# Designing a minibinder against a Phyllobacterium CENP-V/GFA protein

The target was a CENP-V/GFA domain-containing protein from Phyllobacterium, possibly a single domain of the full protein. The site combined a partly hydrophobic patch with a long, acidic stretch of loop and helix near the C terminus.

Target sequence: MKKPVFKRLEGGCACNHVRYRLERSPMIVHCCHCHSCQRLSGSAFSINAMIETDQITLIGDGAPTALEDDPLMHRCPKCLLPLWGNHPMIGKAIAFVRVGNLDKADHLIPEVHYHTASKLPWVSIPQNVPTFEHGNEGDSLMDKEAQSRLNTKLERSELPPDRVD

Starting binder, 65 residues in three helices: SKLKKLLEEAREVLLNAGGVLTQKEMQKVMKKFLRKPIDKIGIDAIIKVRREFLETYLEMMKKRQ

The two are predicted to dock like this:
Amino acid sequence: MKKPVFKRLEGGCACNHVRYRLERSPMIVHCCHCHSCQRLSGSAFSINAMIETDQITLIGDGAPTALEDDPLMHRCPKCLLPLWGNHPMIGKAIAFVRVGNLDKADHLIPEVHYHTASKLPWVSIPQNVPTFEHGNEGDSLMDKEAQSRLNTKLERSELPPDRVD
Amino acid sequence: SKLKKLLEEAREVLLNAGGVLTQKEMQKVMKKFLRKPIDKIGIDAIIKVRREFLETYLEMMKKRQ
């Protein structure tokens, strides 16, 4: 069995105030075609790398912040570029890192497309990549290691939150 | 389906506990349920089960006032 070789990927905001390194390979990489992601990216979709938040190492002195009206989106405090988000039903231990901010974004290939119900019609998806009109409510697409990483963080979730969503 | 079965299990956990337990006790029930080994299911199924569980919990706590 051939072990994958992971080169630690670096990225950051547009103004270089926040720089970071991903210490592990993502559990999964996806494209989200929902309207919110289209607006947030100003594009056809966002590309997200799912990784443990504690596997994101800040380089230098800049740290992201969240705005009061979007507390789960972590942004550069100077240029406001979104860097990674959390999902309220998964918790803050799991980050969805915006792949477009990586210096070598071409090293992370999307493995799945979500919310294709709102996909722009001129965008083509490779036929060998799974798609979902909304989300994957069936079997996991993560390998055994990635699933174990996720389950470890889910077991430490604090519930209930004060609000749902 | 796996999702339907998980939603039914989540509902049963809440109904069996919800009429008599405090918030802290319900948190222990939730932790026990969420720590169960979960077959390989998609991330949106996990989100949906957790959302349904928490929405049902909050509704039950509101009625207990």

All structures and binding changes here were computed, with each outcome reflecting how a structure prediction model rated the variant's interface, and nothing was measured.

Initially, the binder's helix 3 lay across the target's H87, M89 and I90. The start of that helix and the preceding loop ran along target residues 135–140, while helix 2 met the target's E155 and L159. Each step added substitutions to the baseline, meaning the best design up to that point.

## Helix 3 and its flanks

Step 1, I47L/R51I/E55D, was expected to hurt binding badly. The binder's I47 had rested against the target's H87, M89 and I90, with R51 on M89 and E55 on V164. The variant could not be placed with confidence, so its new contacts were unknown. Leucine has isoleucine's volume but branches differently, which may matter in a close fit, although the shorter side chains at 51 and 55 could also have been responsible.

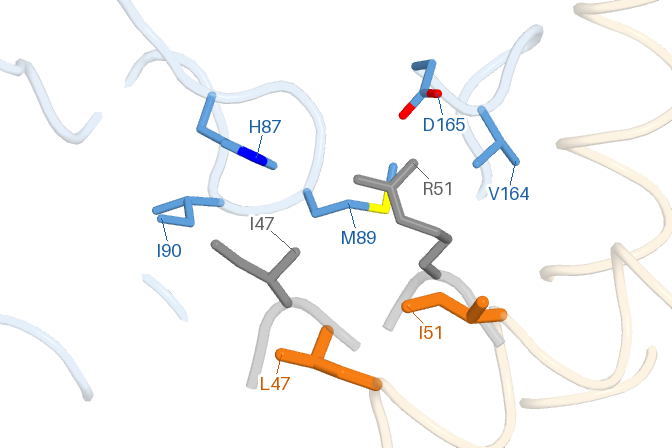
R51I and I47L overlaid on the earlier pose near the target's H87, M89 and I90, with old side chains gray, new ones orange and target residues blue. Dashes in these pictures mark polar contacts in a single prediction; some don't hold up in repeat predictions, and the text doesn't count them.

Step 2 tried L3R/L34K/I41F, which was expected to hurt. The binder's L3 had leaned on the target's E137 and L34 on L159, while I41 only grazed the loop around D139. Again no reliable pose emerged. Replacing leucines with charged residues may have disturbed the interface or the binder's own packing, as may the bulkier ring at 41.

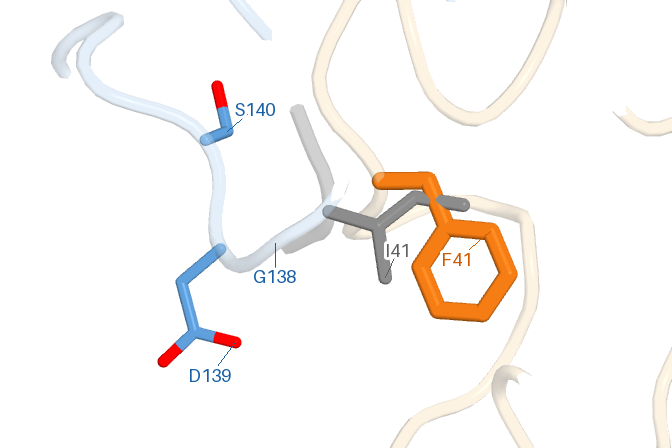
I41F beside the target's G138, D139 and S140.

D39G/L54K/M61Q, in step 3, was expected to help and became the baseline. The binder's L54 had contacted the target's M89, L159, P161 and V164, whereas K54 lay against D162. G39 brushed S140 and Q147, and position 61 had no steady contact before or after. Helix 2 changed its contacts too: Q27 gained packing on the target's E158 and a hydrogen bond to the L159 backbone, and K31 met E155, while L34, R35 and E55 lost packing. Removing an aspartate near an acidic surface and adding loop flexibility might both have been useful, but no substitution was tested alone.

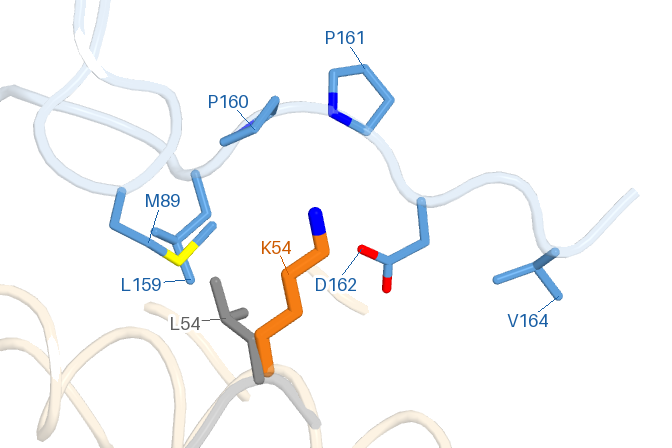
L54K with the target's M89, L159, P160, P161, D162 and V164.

In step 4, K31P/K54L was expected to weaken binding. The binder's P31 hardly reached the target's E155, where lysine had packed, and position 54 moved from D162 to P160. Q27 lost its hold on the target's E158 and L159, and K48 its packing on E137, despite gains by R35 and R50. Proline was the likelier culprit, since it lacks the backbone NH that a mid-helix position needs.

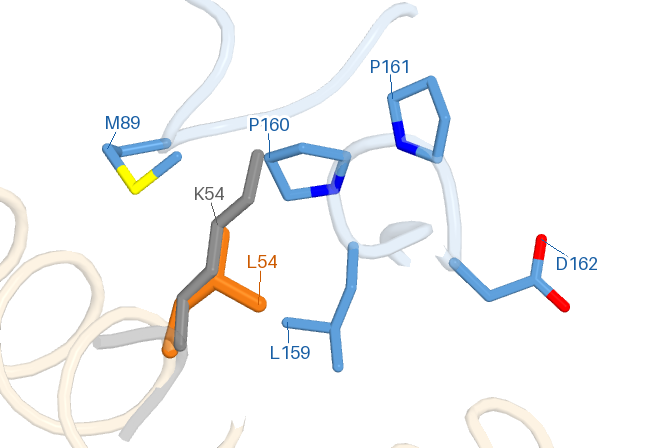
K54L near the target's M89 and residues L159 to D162.

## Helix 2 and the length of helix 3

The step 5 combination, R35N/R51G/L58H, was expected to hurt. The binder's R35 had formed a salt bridge with the target's E155, but the short, neutral asparagine made only glancing contact. G51 gave up nearly all of the packing on the target's M89, and glycine also tends to destabilize a helix interior. These losses apparently outweighed the gains, which included a hydrogen bond from H58 to the target's D162 and a salt bridge from K2 to D139.

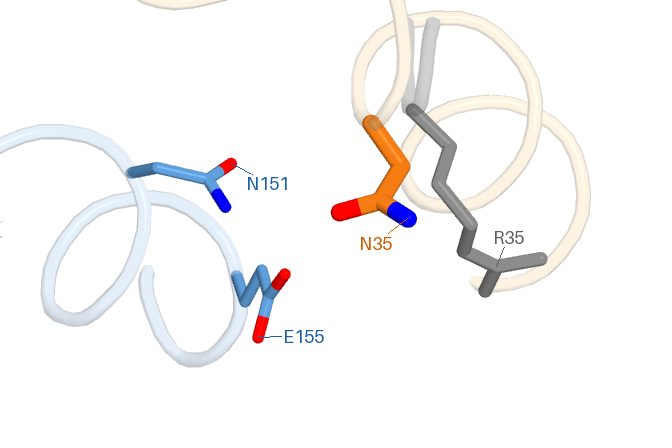
R35N beside the target's N151 and E155.

Step 6 made Q23R/M30L/D44S, and the expected harm was large. The binder's Q23 had hydrogen-bonded to the target's P160 backbone, and M30 had touched L159. D44 had packed against the target's G135 and N136, bonding to the N136 backbone through both its main chain and its side chain. With no dependable pose for the variant, I could only suspect that serine failed to reproduce that arrangement.

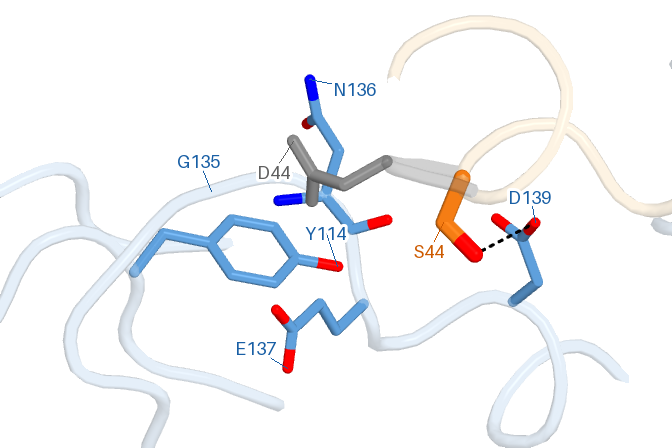
D44S among the target's Y114, G135, N136, E137 and D139.

K31R/A45S/L58K followed in step 7 and was expected to hurt. The binder's R31 still packed on the target's E155, and K58 turned a faint contact with D162 into a salt bridge. A45 had made a main-chain hydrogen bond to the target's N136, but S45 bonded to the E137 backbone instead. D44 also lost its main-chain bond to N136, and K48 its packing on E137. The backbone pairing seemed to be worth more than an added salt bridge at the edge.

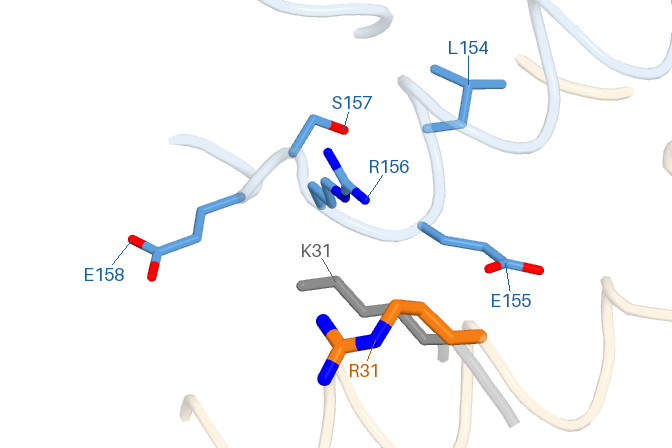
K31R alongside the target's L154, E155, R156, S157 and E158.

With G42A/I43M/I47L in step 8, binding was expected to suffer severely. The binder's G42 had paired with the target's G138 backbone, I43 had sat on I90, and I47 on the patch around M89. No trustworthy pose remained. Even a methyl group can obstruct a turn that relies on glycine, and both isoleucine replacements changed shape at the center of the interface. I47L had now appeared in two steep declines, though never alone.

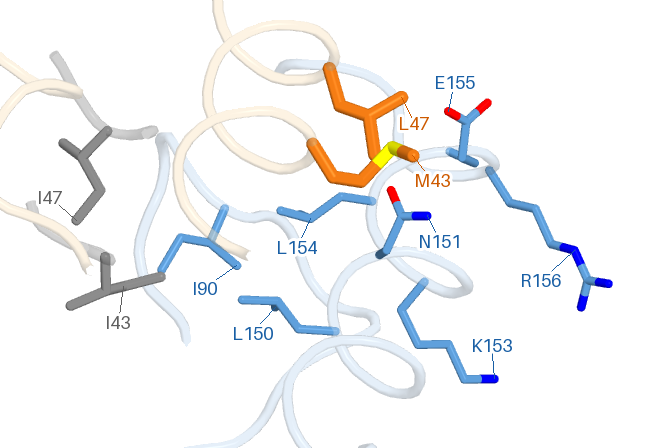
I43M and I47L overlaid on the earlier pose, with the target's I90, L150, N151 and L154 among the residues drawn.

## Around the target's M89 and L159

Step 9, M30A/K54L/L58N, was expected to help, and all three substitutions were carried forward. The restored L54 left the target's D162 to pack on M89 and P160, suitable partners for a nonpolar side chain. A30 withdrew almost entirely from the target's L159, and N58, like the leucine before it, only skimmed D162. The binder's K31 exchanged packing on E155 for contact with L159 and a salt bridge to E158. R35 packed on the target's E155, while Q27 lost its contacts with E158 and L159.

Trimming position 30 may have let helix 2 settle differently. K54L's presence here also strengthened the case against proline in step 4, and suggested that lysine had not been essential to the gain in step 3.

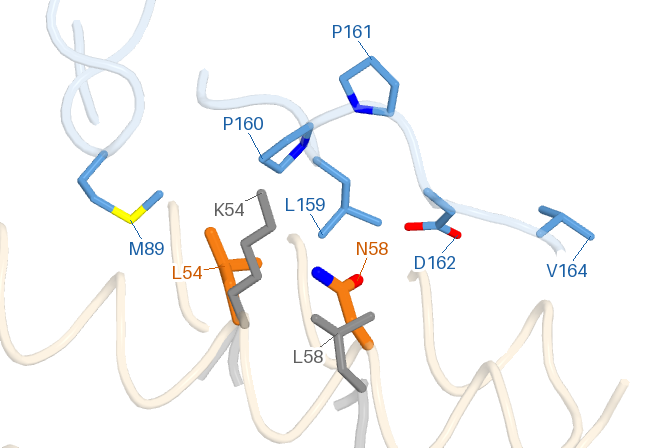
K54L and L58N near the target's M89, L159, P160 and D162.

Step 10 introduced K2R/N16K/R51Q and was expected to hurt. Binder positions 2 and 16 had no steady target contact in either design, and Q51 still packed on the target's M89, so the direct contacts explained little. Elsewhere, K31 lost the target's E158 and L159, and R35 its packing on E155. New packing by the binder's Q23, M26 and Q27 apparently did not compensate.

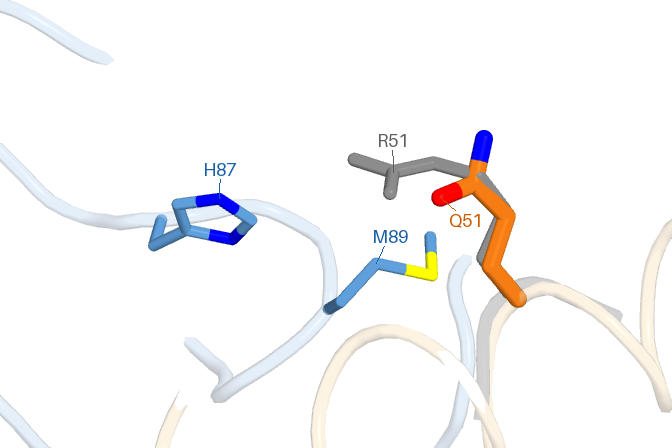
R51Q beside the target's H87 and M89.

A large loss was expected from I38S/G42N/L54F in step 11. The binder's I38 backbone had hydrogen-bonded to the target's N151, G42 had paired with G138, and L54 had covered M89 and P160. The prediction gave no confident placement. Serine and asparagine can make the same backbone bonds in principle, so a change in loop shape was one possible cause, and crowding by phenylalanine was another.

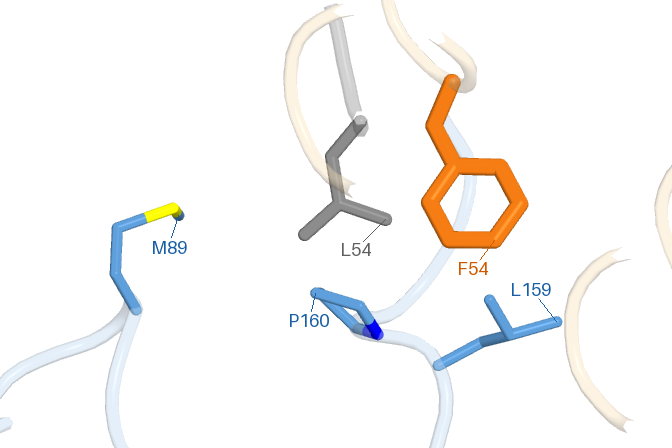
L54F overlaid on the earlier pose near the target's M89, L159 and P160.

Step 12, I43Y/R50Y, was likewise expected to hurt greatly. The binder's I43 had contacted the target's I90, while R50 packed on M89 and hydrogen-bonded to both the M89 backbone and S157. Arginine could thus link two separate segments of the target. The variant had no reliable pose, plausibly because rigid tyrosines could neither fit the same space nor supply the same bonds.

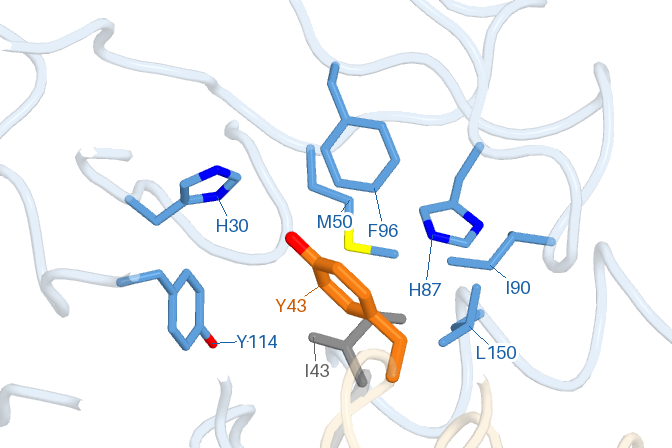
I43Y surrounded by target residues including M50, H87, I90, Y114 and L150.

For R50E/L54Q in step 13, the expected damage was again severe, and the binding position became uncertain. Glutamate could not donate the hydrogen bond that the binder's R50 gave to the target's M89 backbone, and it brought negative charge toward an acidic region. Glutamine made the contact with the target's M89 and P160 more polar. Since lysine had been tolerated at 54, the charge reversal at 50 looked more suspect.

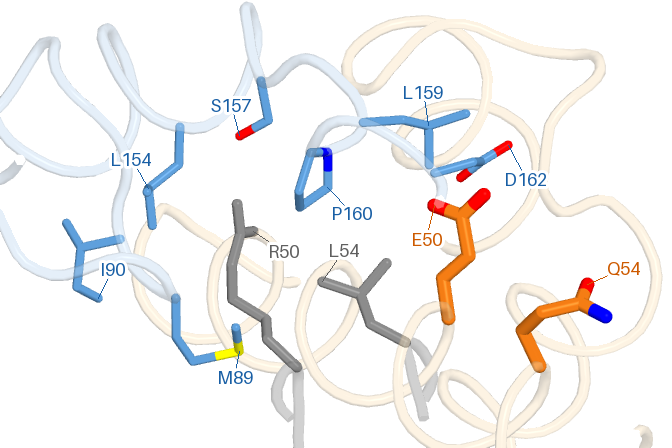
R50E and L54Q overlaid on the earlier pose near the target's M89, L154, S157 and P160.

Step 14 combined R35F/I47T/R50Y, which was expected to hurt heavily. In the baseline, the binder's R35 packed on the target's E155 and S157, bonded to the S157 backbone and formed a salt bridge with E158. Phenylalanine could offer neither polar interaction, threonine reduced the nonpolar surface available for the M89 patch, and R50's bridging side chain was gone too. Without a credible pose, the blame could not be divided.

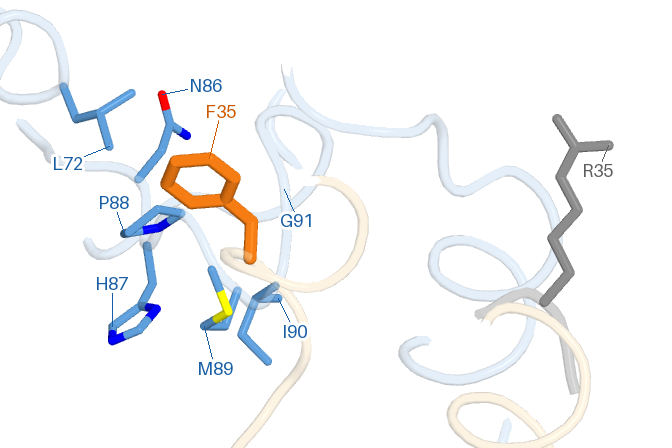
R35F overlaid on the earlier pose, with the target's L72 and N86 to G91 drawn.

## The loop and the ends of helix 3

L34P/K40N/R51L, in step 15, was expected to hurt a great deal. The binder's L34 had packed on the target's L159, K40 had paired with the S140 backbone, and R51 had lain on M89. This variant also lacked a dependable pose. Proline may have distorted helix 2 as it seemed to in step 4, although the other substitutions each removed a positive charge facing an acidic target.

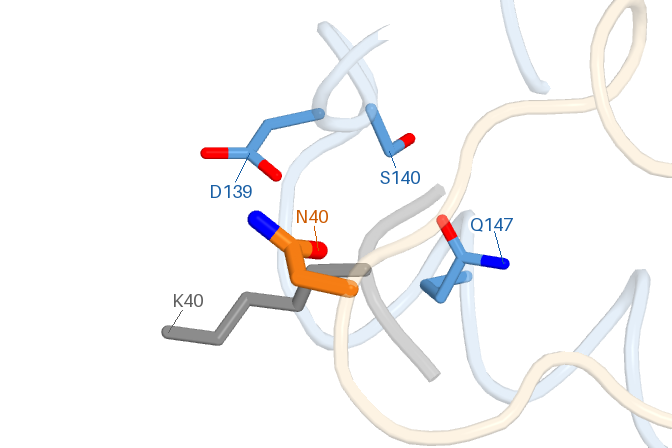
K40N beside the target's D139, S140 and Q147.

Step 16, A45G/K63A, was expected to help and was kept. The binder's G45 retained the main-chain bond to the target's N136 while giving up alanine's packing on E137. Position 63 made no steady contact either way. I43 gained packing on the target's Y114, and K31 lost it on L159. Glycine may have let the first turn of helix 3 sit closer to the target, consistent with the larger serine's poorer showing in step 7, but a contribution from K63A could not be excluded.

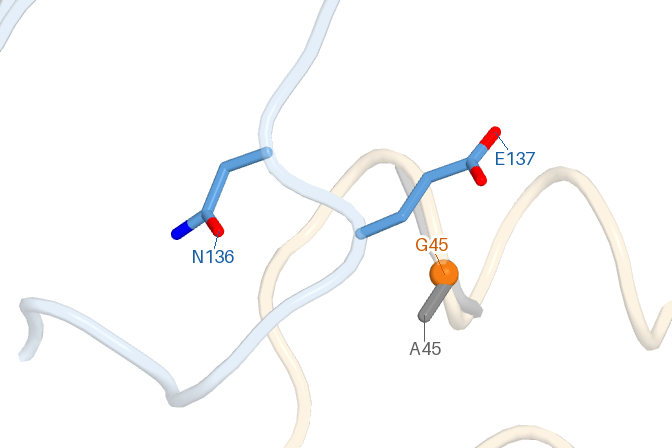
A45G next to the target's N136 and E137.

## The whole interface

The step 16 design was the best overall, with a confidently modelled interface and far better predicted binding than the start. It carried M30A/D39G/A45G/L58N/M61Q/K63A, with position 54 back at leucine.

Final binder: SKLKKLLEEAREVLLNAGGVLTQKEMQKVAKKFLRKPIGKIGIDGIIKVRREFLETYNEMQKARQ

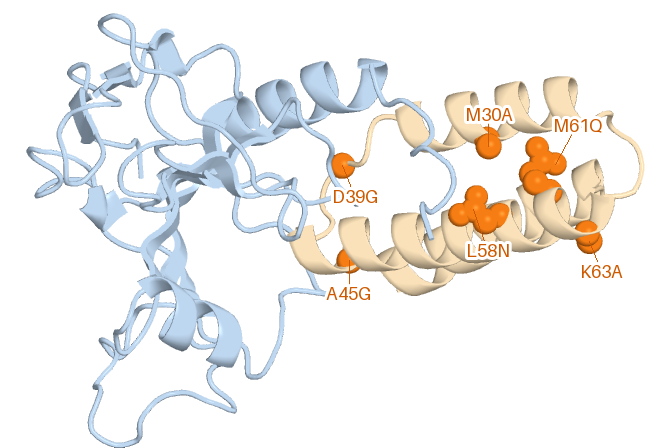
The final complex, with the target pale blue, the binder pale orange and side chains that differ from the start as orange spheres.

Because the substitutions came in groups, the preferences at individual positions remained inferences. The predictions favored a nonpolar center, with binder I43 on the target's I90 and Y114, I47 on H87, M89 and I90, and L54 on M89 and P160. Beside it, they favored arginine at binder position 50 to link the target's M89 and S157, and at 51 to lie along M89.

Along the target's 135–140 loop, they favored backbone pairing through binder positions 40, 42, 44 and 45, with glycine at 42, aspartate at 44 and little or no side chain at 45. The acidic surroundings suited long, basic side chains: binder K31 and R35 for the target's E158, K48 for E137 and K2 for D139. Binder L34 supplied a nonpolar partner for the target's L159.

The changes to avoid, as far as the predictions went, were prolines in helix 2, side chains at 42, reshaping the central isoleucines, replacing the arginines at 35, 50 or 51, and gaining peripheral polar contacts at the cost of backbone pairing.